Changes to a minibinder against ribosome-binding factor A

The target was ribosome-binding factor A, a bacterial protein that helps the small ribosomal subunit mature. Its site spanned a helix, neighbouring strands and the loops beside them, with further helical surface at the edges.

Target sequence: MASIRCERVSTLLQKEIGEILLKGLRDPRIGFVTVTGVEVTKDMRSAKVFVSILGDALVKKETMEALHHARPYIQNQLGTRIRLRFMPILHFYLDESGERGARIESLIQKLHLETK

Starting binder, 92 residues: SPAALLEGVDIEAFVRHVVNNLRLAFGDEVSRPEALEALRAFLERAGRFFGTEGLERARRDVERATSLEEVRRHIVAYFRSRRESLRRAERQ

Here is the predicted structure of the unmutated complex.
Amino acid sequence: MASIRCERVSTLLQKEIGEILLKGLRDPRIGFVTVTGVEVTKDMRSAKVFVSILGDALVKKETMEALHHARPYIQNQLGTRIRLRFMPILHFYLDESGERGARIESLIQKLHLETK
Amino acid sequence: SPAALLEGVDIEAFVRHVVNNLRLAFGDEVSRPEALEALRAFLERAGRFFGTEGLERARRDVERATSLEEVRRHIVAYFRSRRESLRRAERQ
Repeated sequence: MASIRCERVSTLLQKEIGEILLKGLRDPRIGFVTVTGVEVTKDMRSAKVFVSILGDALVKKETMEALHHARPYIQNQLGTRIRLRFMPILHFYLDESGERGARIESLIQKLHLETK
Repeated sequence: SPAALLEGVDIEAFVRHVVNNLRLAFGDEVSRPEALEALRAFLERAGRFFGTEGLERARRDVERATSLEEVRRHIVAYFRSRRESLRRAERQ
């Protein structure tokens, strides 16, 4: 029951953060990024924002640093878009599942070692 | 290098997330001015990172698309074409 409210806030944050990132930030260090998921804590004080970045390791590192630096701006933009009593503090995490998870899943299926 | 940026990348999965975020933000109606503005900005950024070859075609195709499925296909086509072109250039 508490998870329904957390899920609704998570979806709302993904919608709004996704829009902000789709339109792009002005920081040239921010690479090609998209949101893959948002998880809000049950006390609603924090939100984990998972992102996928197209690029090599250097681009990913620079983009993550730029996102952390842009957090106050992103939270301010969210404040103009969302009516929450308390805005969760955002924490950005690199989600590599889209780049490696699909390949790992294919390998596991190909080997068939995990079916038993 | 620009080719390295796309090697080992699951283009389909990345673009699927992009389209899902478009759907969350603007719904399924791709002709909405806000959605088109976001798509133009997205493609402009993609051109800066991966090159402008094929970018005008992708922009035109996306603007003429009538569904998010078409948008997804056109964006995937752009990235796949860029990866192939960059691979070819590196071999020379």

The structures and outcomes below came from a predictive model, and real binding may differ. Every change was made in the binder and compared with the parent, the best design up to that point.

Leu5Gln left predicted binding about the same. In the binder's first helix, leucine had touched target Asp56 and Val59, while glutamine touched Gly55 and Val59. This position seemed to tolerate a polar side chain.

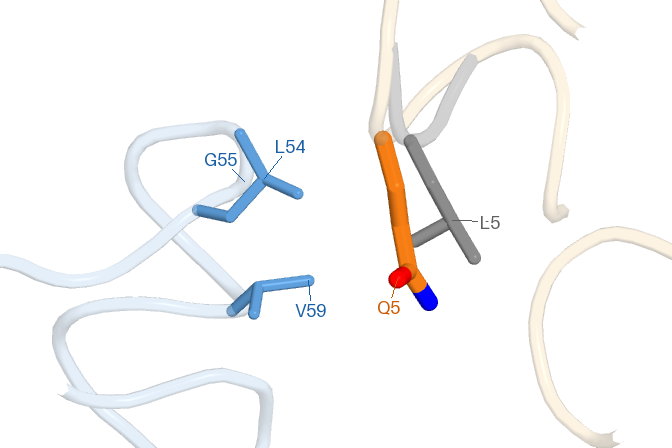
Leu5Gln near target Leu54, Gly55 and Val59, with the old binder laid onto the new pose; in close-ups the old side chain is gray, the new one orange and the target blue. Dashes in these pictures mark polar contacts in a single prediction; the text follows the consensus of the predictions, so the two can differ.

Asn21Arg/Leu22Phe/Leu24Tyr/Phe49Asp made the modelled interaction much weaker, and the binder could not be placed reliably. In its second helix, Asn21 had hydrogen-bonded to target Gln14, Thr34 and the Val35 backbone, Leu22 had grazed the target's own Leu22, and Leu24 had met target Gln14 and Lys15. Phe49, in the third helix, had covered target Gly31. Added bulk or charge could have been responsible, but no change was isolated.

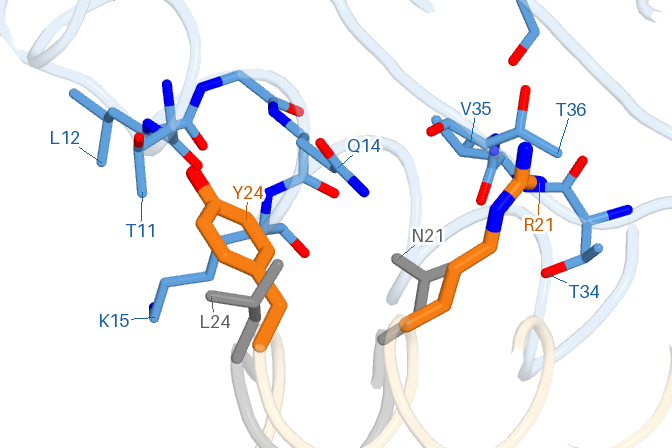
Asn21Arg and Leu24Tyr laid onto the parent's pose, near target Gln14, Lys15, Thr34 and Val35.

Phe14Leu sharply decreased predicted affinity, again leaving the pose uncertain. From the second helix, the ring had rested on target Phe32, Val33, Thr34, Ser52, Ile53 and Leu54. Leucine was probably too small to cover this broad surface.

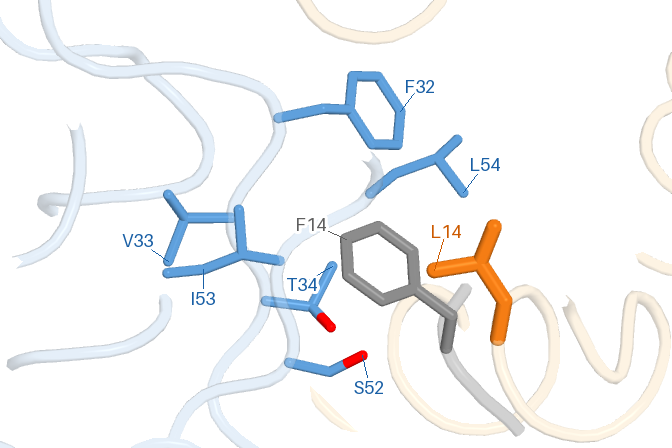
Phe14Leu beside target Phe32, Thr34, Ser52 and Leu54.

Val18Ala/Phe26Asn/Phe42Ile/Phe79Leu was predicted to destabilize the complex. Position 18 drew back from target Thr34, and position 26 lost target Glu19. Position 79, in the fifth helix, lost target Phe32 and only brushed Leu54. Ile42 kept target Phe32 and added Leu22, but the smaller side chains together probably left the interface less well filled.

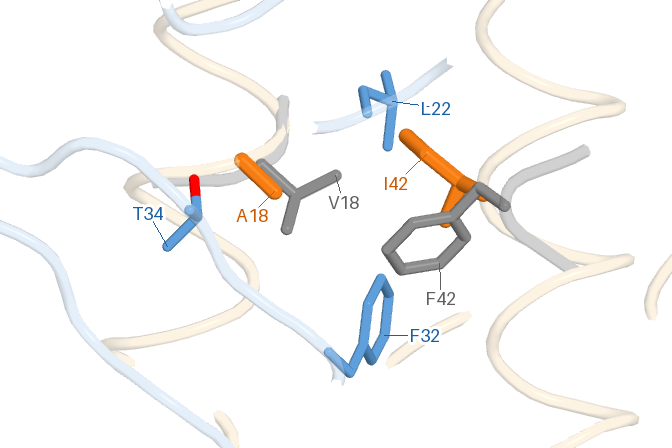
Phe42Ile and Val18Ala near target Leu22, Phe32 and Thr34.

With Val9Ile/Phe14Trp/His17Leu/Phe79Leu, predicted binding was weaker. The binder's loop residue 9 stayed on target Leu54. Tryptophan hydrogen-bonded to target Ser52 but lost Val33 and Ile53, Leu17 kept target Thr34 but lost Thr36, and Leu79 made no lasting contact. The new bond apparently did not offset the lost packing, though the individual effects were unresolved.

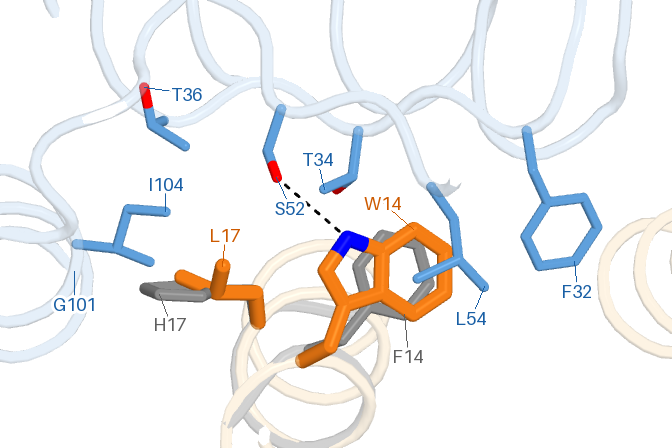
Phe14Trp and His17Leu near target Phe32, Thr34, Ser52 and Leu54, with the old binder laid onto the new pose.

His17Asn increased predicted affinity, and this design became the parent. Histidine had touched target Thr34 and Thr36, whereas asparagine touched only Thr34. Elsewhere, binder Glu37 formed a salt bridge with target Lys23 and binder Arg45 bonded to the target's Gly31 backbone, while binder Asn21 lost its bonds to Gln14 and Thr34. The smaller amide may have let the binder settle differently, but the local contacts did not explain the gain.

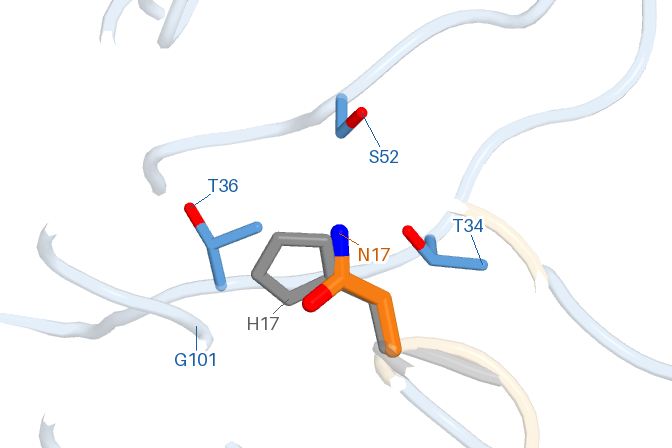
His17Asn near target Thr34, Thr36 and Ser52, with the old binder laid onto the new pose.

Leu5Ile had no clear effect on the modelled interaction and was not kept. Isoleucine retained target Val59 and also reached Leu54, so extra hydrophobic contact here seemed to count for little.

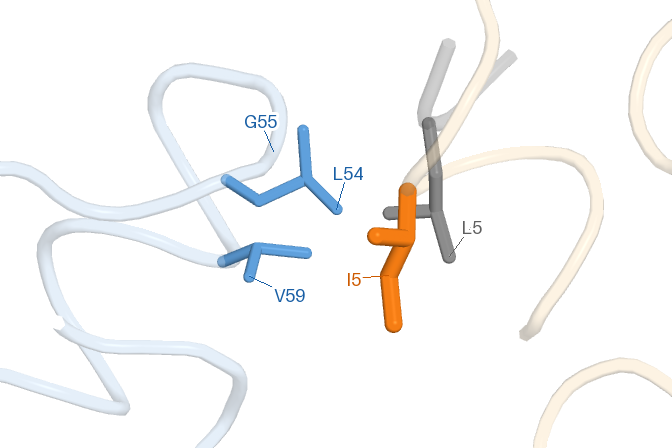
Leu5Ile beside target Leu54, Gly55 and Val59.

Asn21Glu was predicted to destabilize the complex greatly. Asparagine had hydrogen-bonded to the backbone of target Val35, whereas glutamate merely lay against that residue. The longer side chain probably fitted poorly and left a charge without a partner, and unlike an amide it could not donate a hydrogen bond.

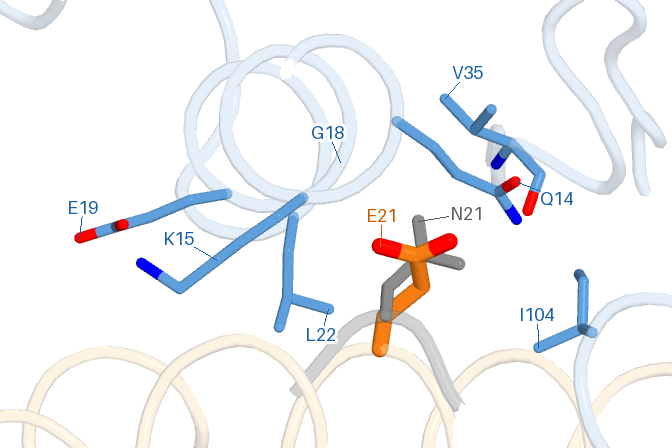
Asn21Glu among target Gln14, Gly18, Glu19 and Val35.

Ala38Leu made predicted binding stronger and was carried forward. In the third helix, alanine had reached only target Lys23, while leucine also packed against target Leu22. Filling this hydrophobic space appeared to outweigh the loss of binder Glu37's salt bridge.

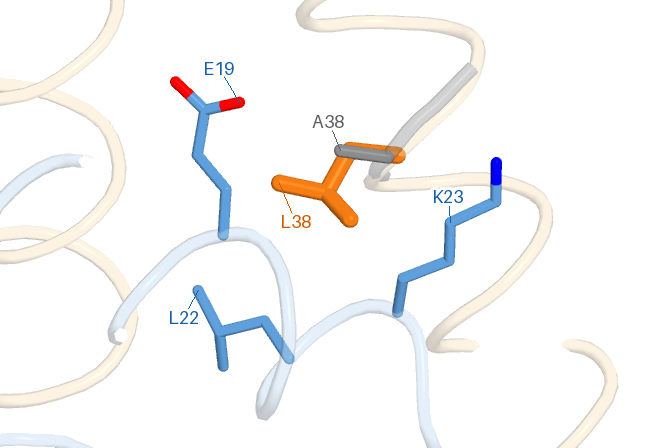
Ala38Leu beside target Glu19, Leu22 and Lys23.

Leu5Ile/Val9Ser/Ala13Glu/Val15Met strengthened the modelled interaction, and all four changes passed into the new parent. Ile5 added contact with target Leu54. Ser9 stayed on Leu54 and turned simple contact with target Gly55 into a hydrogen bond to its backbone. Previously uninvolved, position 13 now skimmed target Gly98, while position 15 still had no persistent contact. Binder Asn17 also shifted from target Thr34 to a hydrogen bond with Ser52. The new bonds plausibly helped, but no single change could be credited.

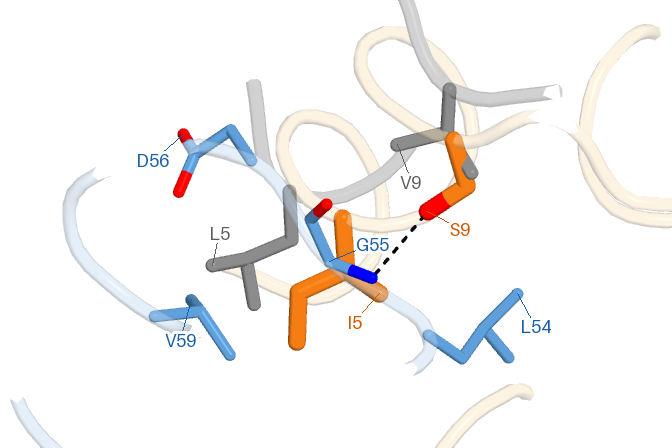
Leu5Ile and Val9Ser near target Leu54, Gly55, Asp56 and Val59.

Predicted affinity decreased steeply with Leu6Asn/Phe26Asn/Arg45Lys/Phe50Leu. Position 6 lost its faint contact with target Leu54, position 26 left target Glu19, and position 50 left target Phe32 and Leu54. Arg45 had bridged the backbones of target Leu22 and Gly31, whereas lysine bonded to Ile30 and Gly31 and no longer touched Lys23 or Gly24. Both the lost rings and arginine's wider reach may have mattered.

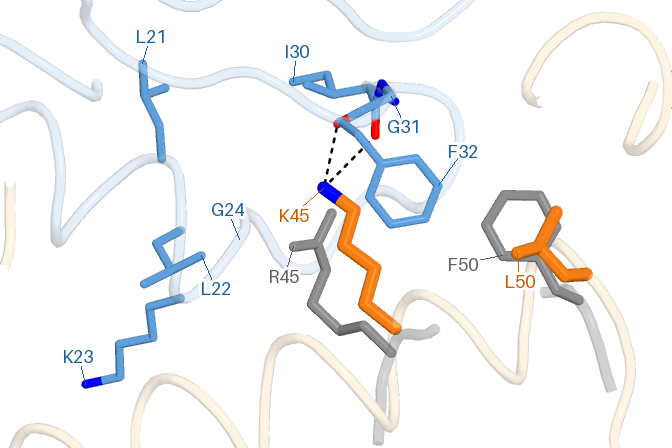
Arg45Lys and Phe50Leu, with target Leu22, Lys23, Ile30, Gly31 and Phe32.

Ile5Leu/Ala25Gln/Ala46Thr/Phe50Ser also gave far weaker predicted binding. Leu5 lost target Val59 and only grazed Leu54 and Gly55. Gln25 kept target Lys15 and gained a hydrogen bond to Glu19, and Thr46 remained on target Phe32. Ser50 lost the ring's contacts with Phe32 and Leu54. Uncovering this hydrophobic pair was a likely cost, although position 50 was never changed alone.

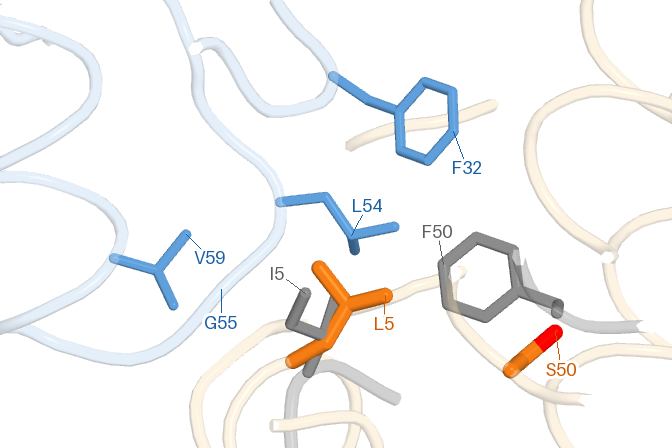
Ile5Leu and Phe50Ser near target Phe32, Leu54, Gly55 and Val59.

Phe14Leu, now made in the current parent, left the modelled interaction much weaker. Of the ring's target partners, leucine retained only Leu54, and binder Asn17 lost its bond to target Ser52. The ring therefore seemed to anchor the helix and position its neighbours.

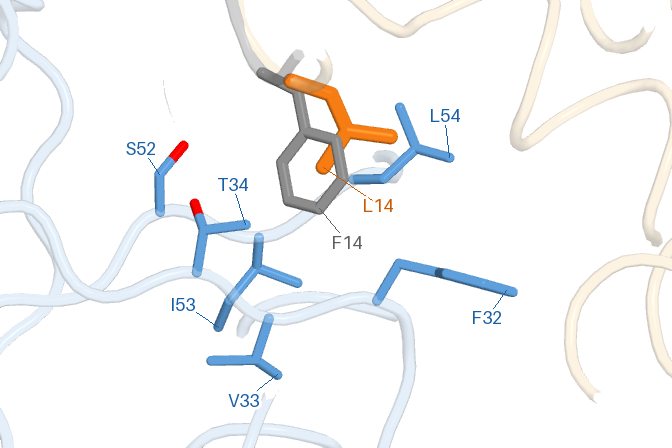
Phe14Leu near target Phe32, Val33, Thr34, Ser52, Ile53 and Leu54.

Asn17Thr caused a large decrease in predicted affinity. Asparagine had touched target Thr36 and hydrogen-bonded to Ser52, while threonine met only Thr34. Its short, branched side chain probably could not span the gap and may have suited the helix less well.

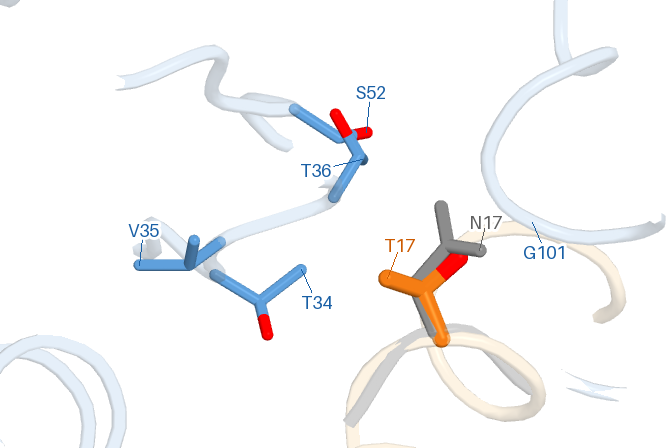
Asn17Thr near target Thr34, Thr36 and Ser52.

Leu38Met was predicted to destabilize the complex. Both side chains lay against target Glu19, Leu22 and Lys23, so the contacts gave no explanation. Leucine's branched, less flexible shape may have fitted more snugly.

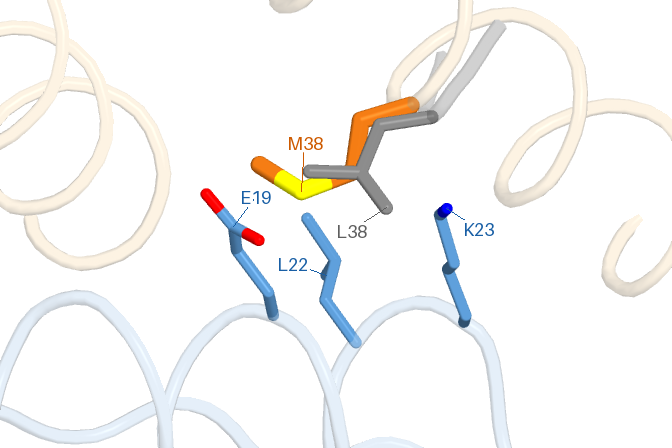
Leu38Met beside target Glu19, Leu22 and Lys23.

Glu13Arg left predicted affinity essentially unchanged, and the parent was retained. Glutamate had just reached target Gly98, and arginine lightly touched Ser97 as well. Charge seemed unimportant at this edge.

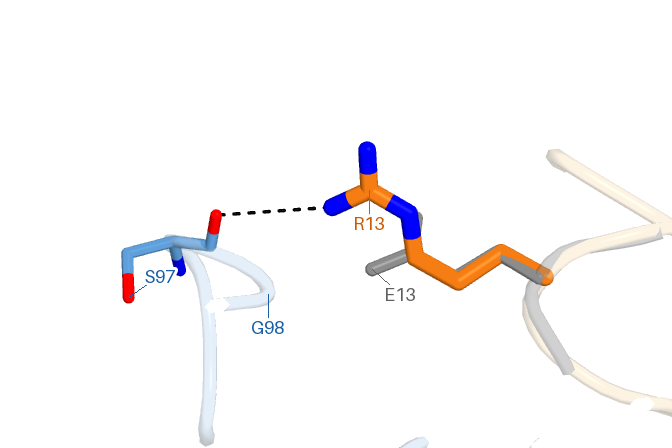
Glu13Arg near target Ser97 and Gly98.

The best design overall carried Leu5Ile/Val9Ser/Ala13Glu/Val15Met/His17Asn/Ala38Leu. Its predicted binding was far stronger than that of the starting binder, and its interface was modelled with confidence.

Final binder: SPAAILEGSDIEEFMRNVVNNLRLAFGDEVSRPEALELLRAFLERAGRFFGTEGLERARRDVERATSLEEVRRHIVAYFRSRRESLRRAERQ

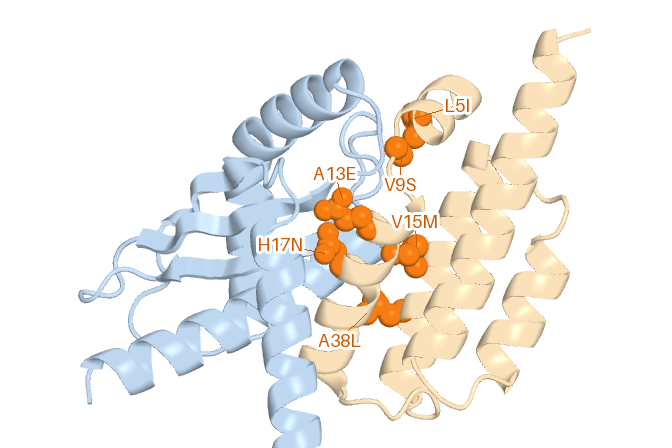
The final complex, with the target pale blue, the binder pale orange and side chains that differ from the start as orange spheres.

The predictions favored aromatic cover for target Phe32 and Leu54. Binder Phe14 had the clearest support, with leucine a poor substitute. Evidence for keeping Phe42, Phe50 and Phe79, along with Val18, Phe26 and Arg45, came only from combined changes. Beside the target's strands, the model preferred short, neutral amides: Asn17 toward Ser52 and Asn21 toward the Val35 backbone. Threonine at 17 and glutamate at 21 were substitutions to avoid.

Against target Leu22 and Lys23, the predictions favored leucine at binder position 38 over alanine or methionine. Ser9 offered a backbone hydrogen bond to target Gly55, though its benefit was not isolated, and binder positions 5 and 13 tolerated varied side chains. Overall, the model favored well-filled hydrophobic patches with polar groups placed precisely beside them, and disfavored designs that gave up aromatic packing, even when they gained a hydrogen bond.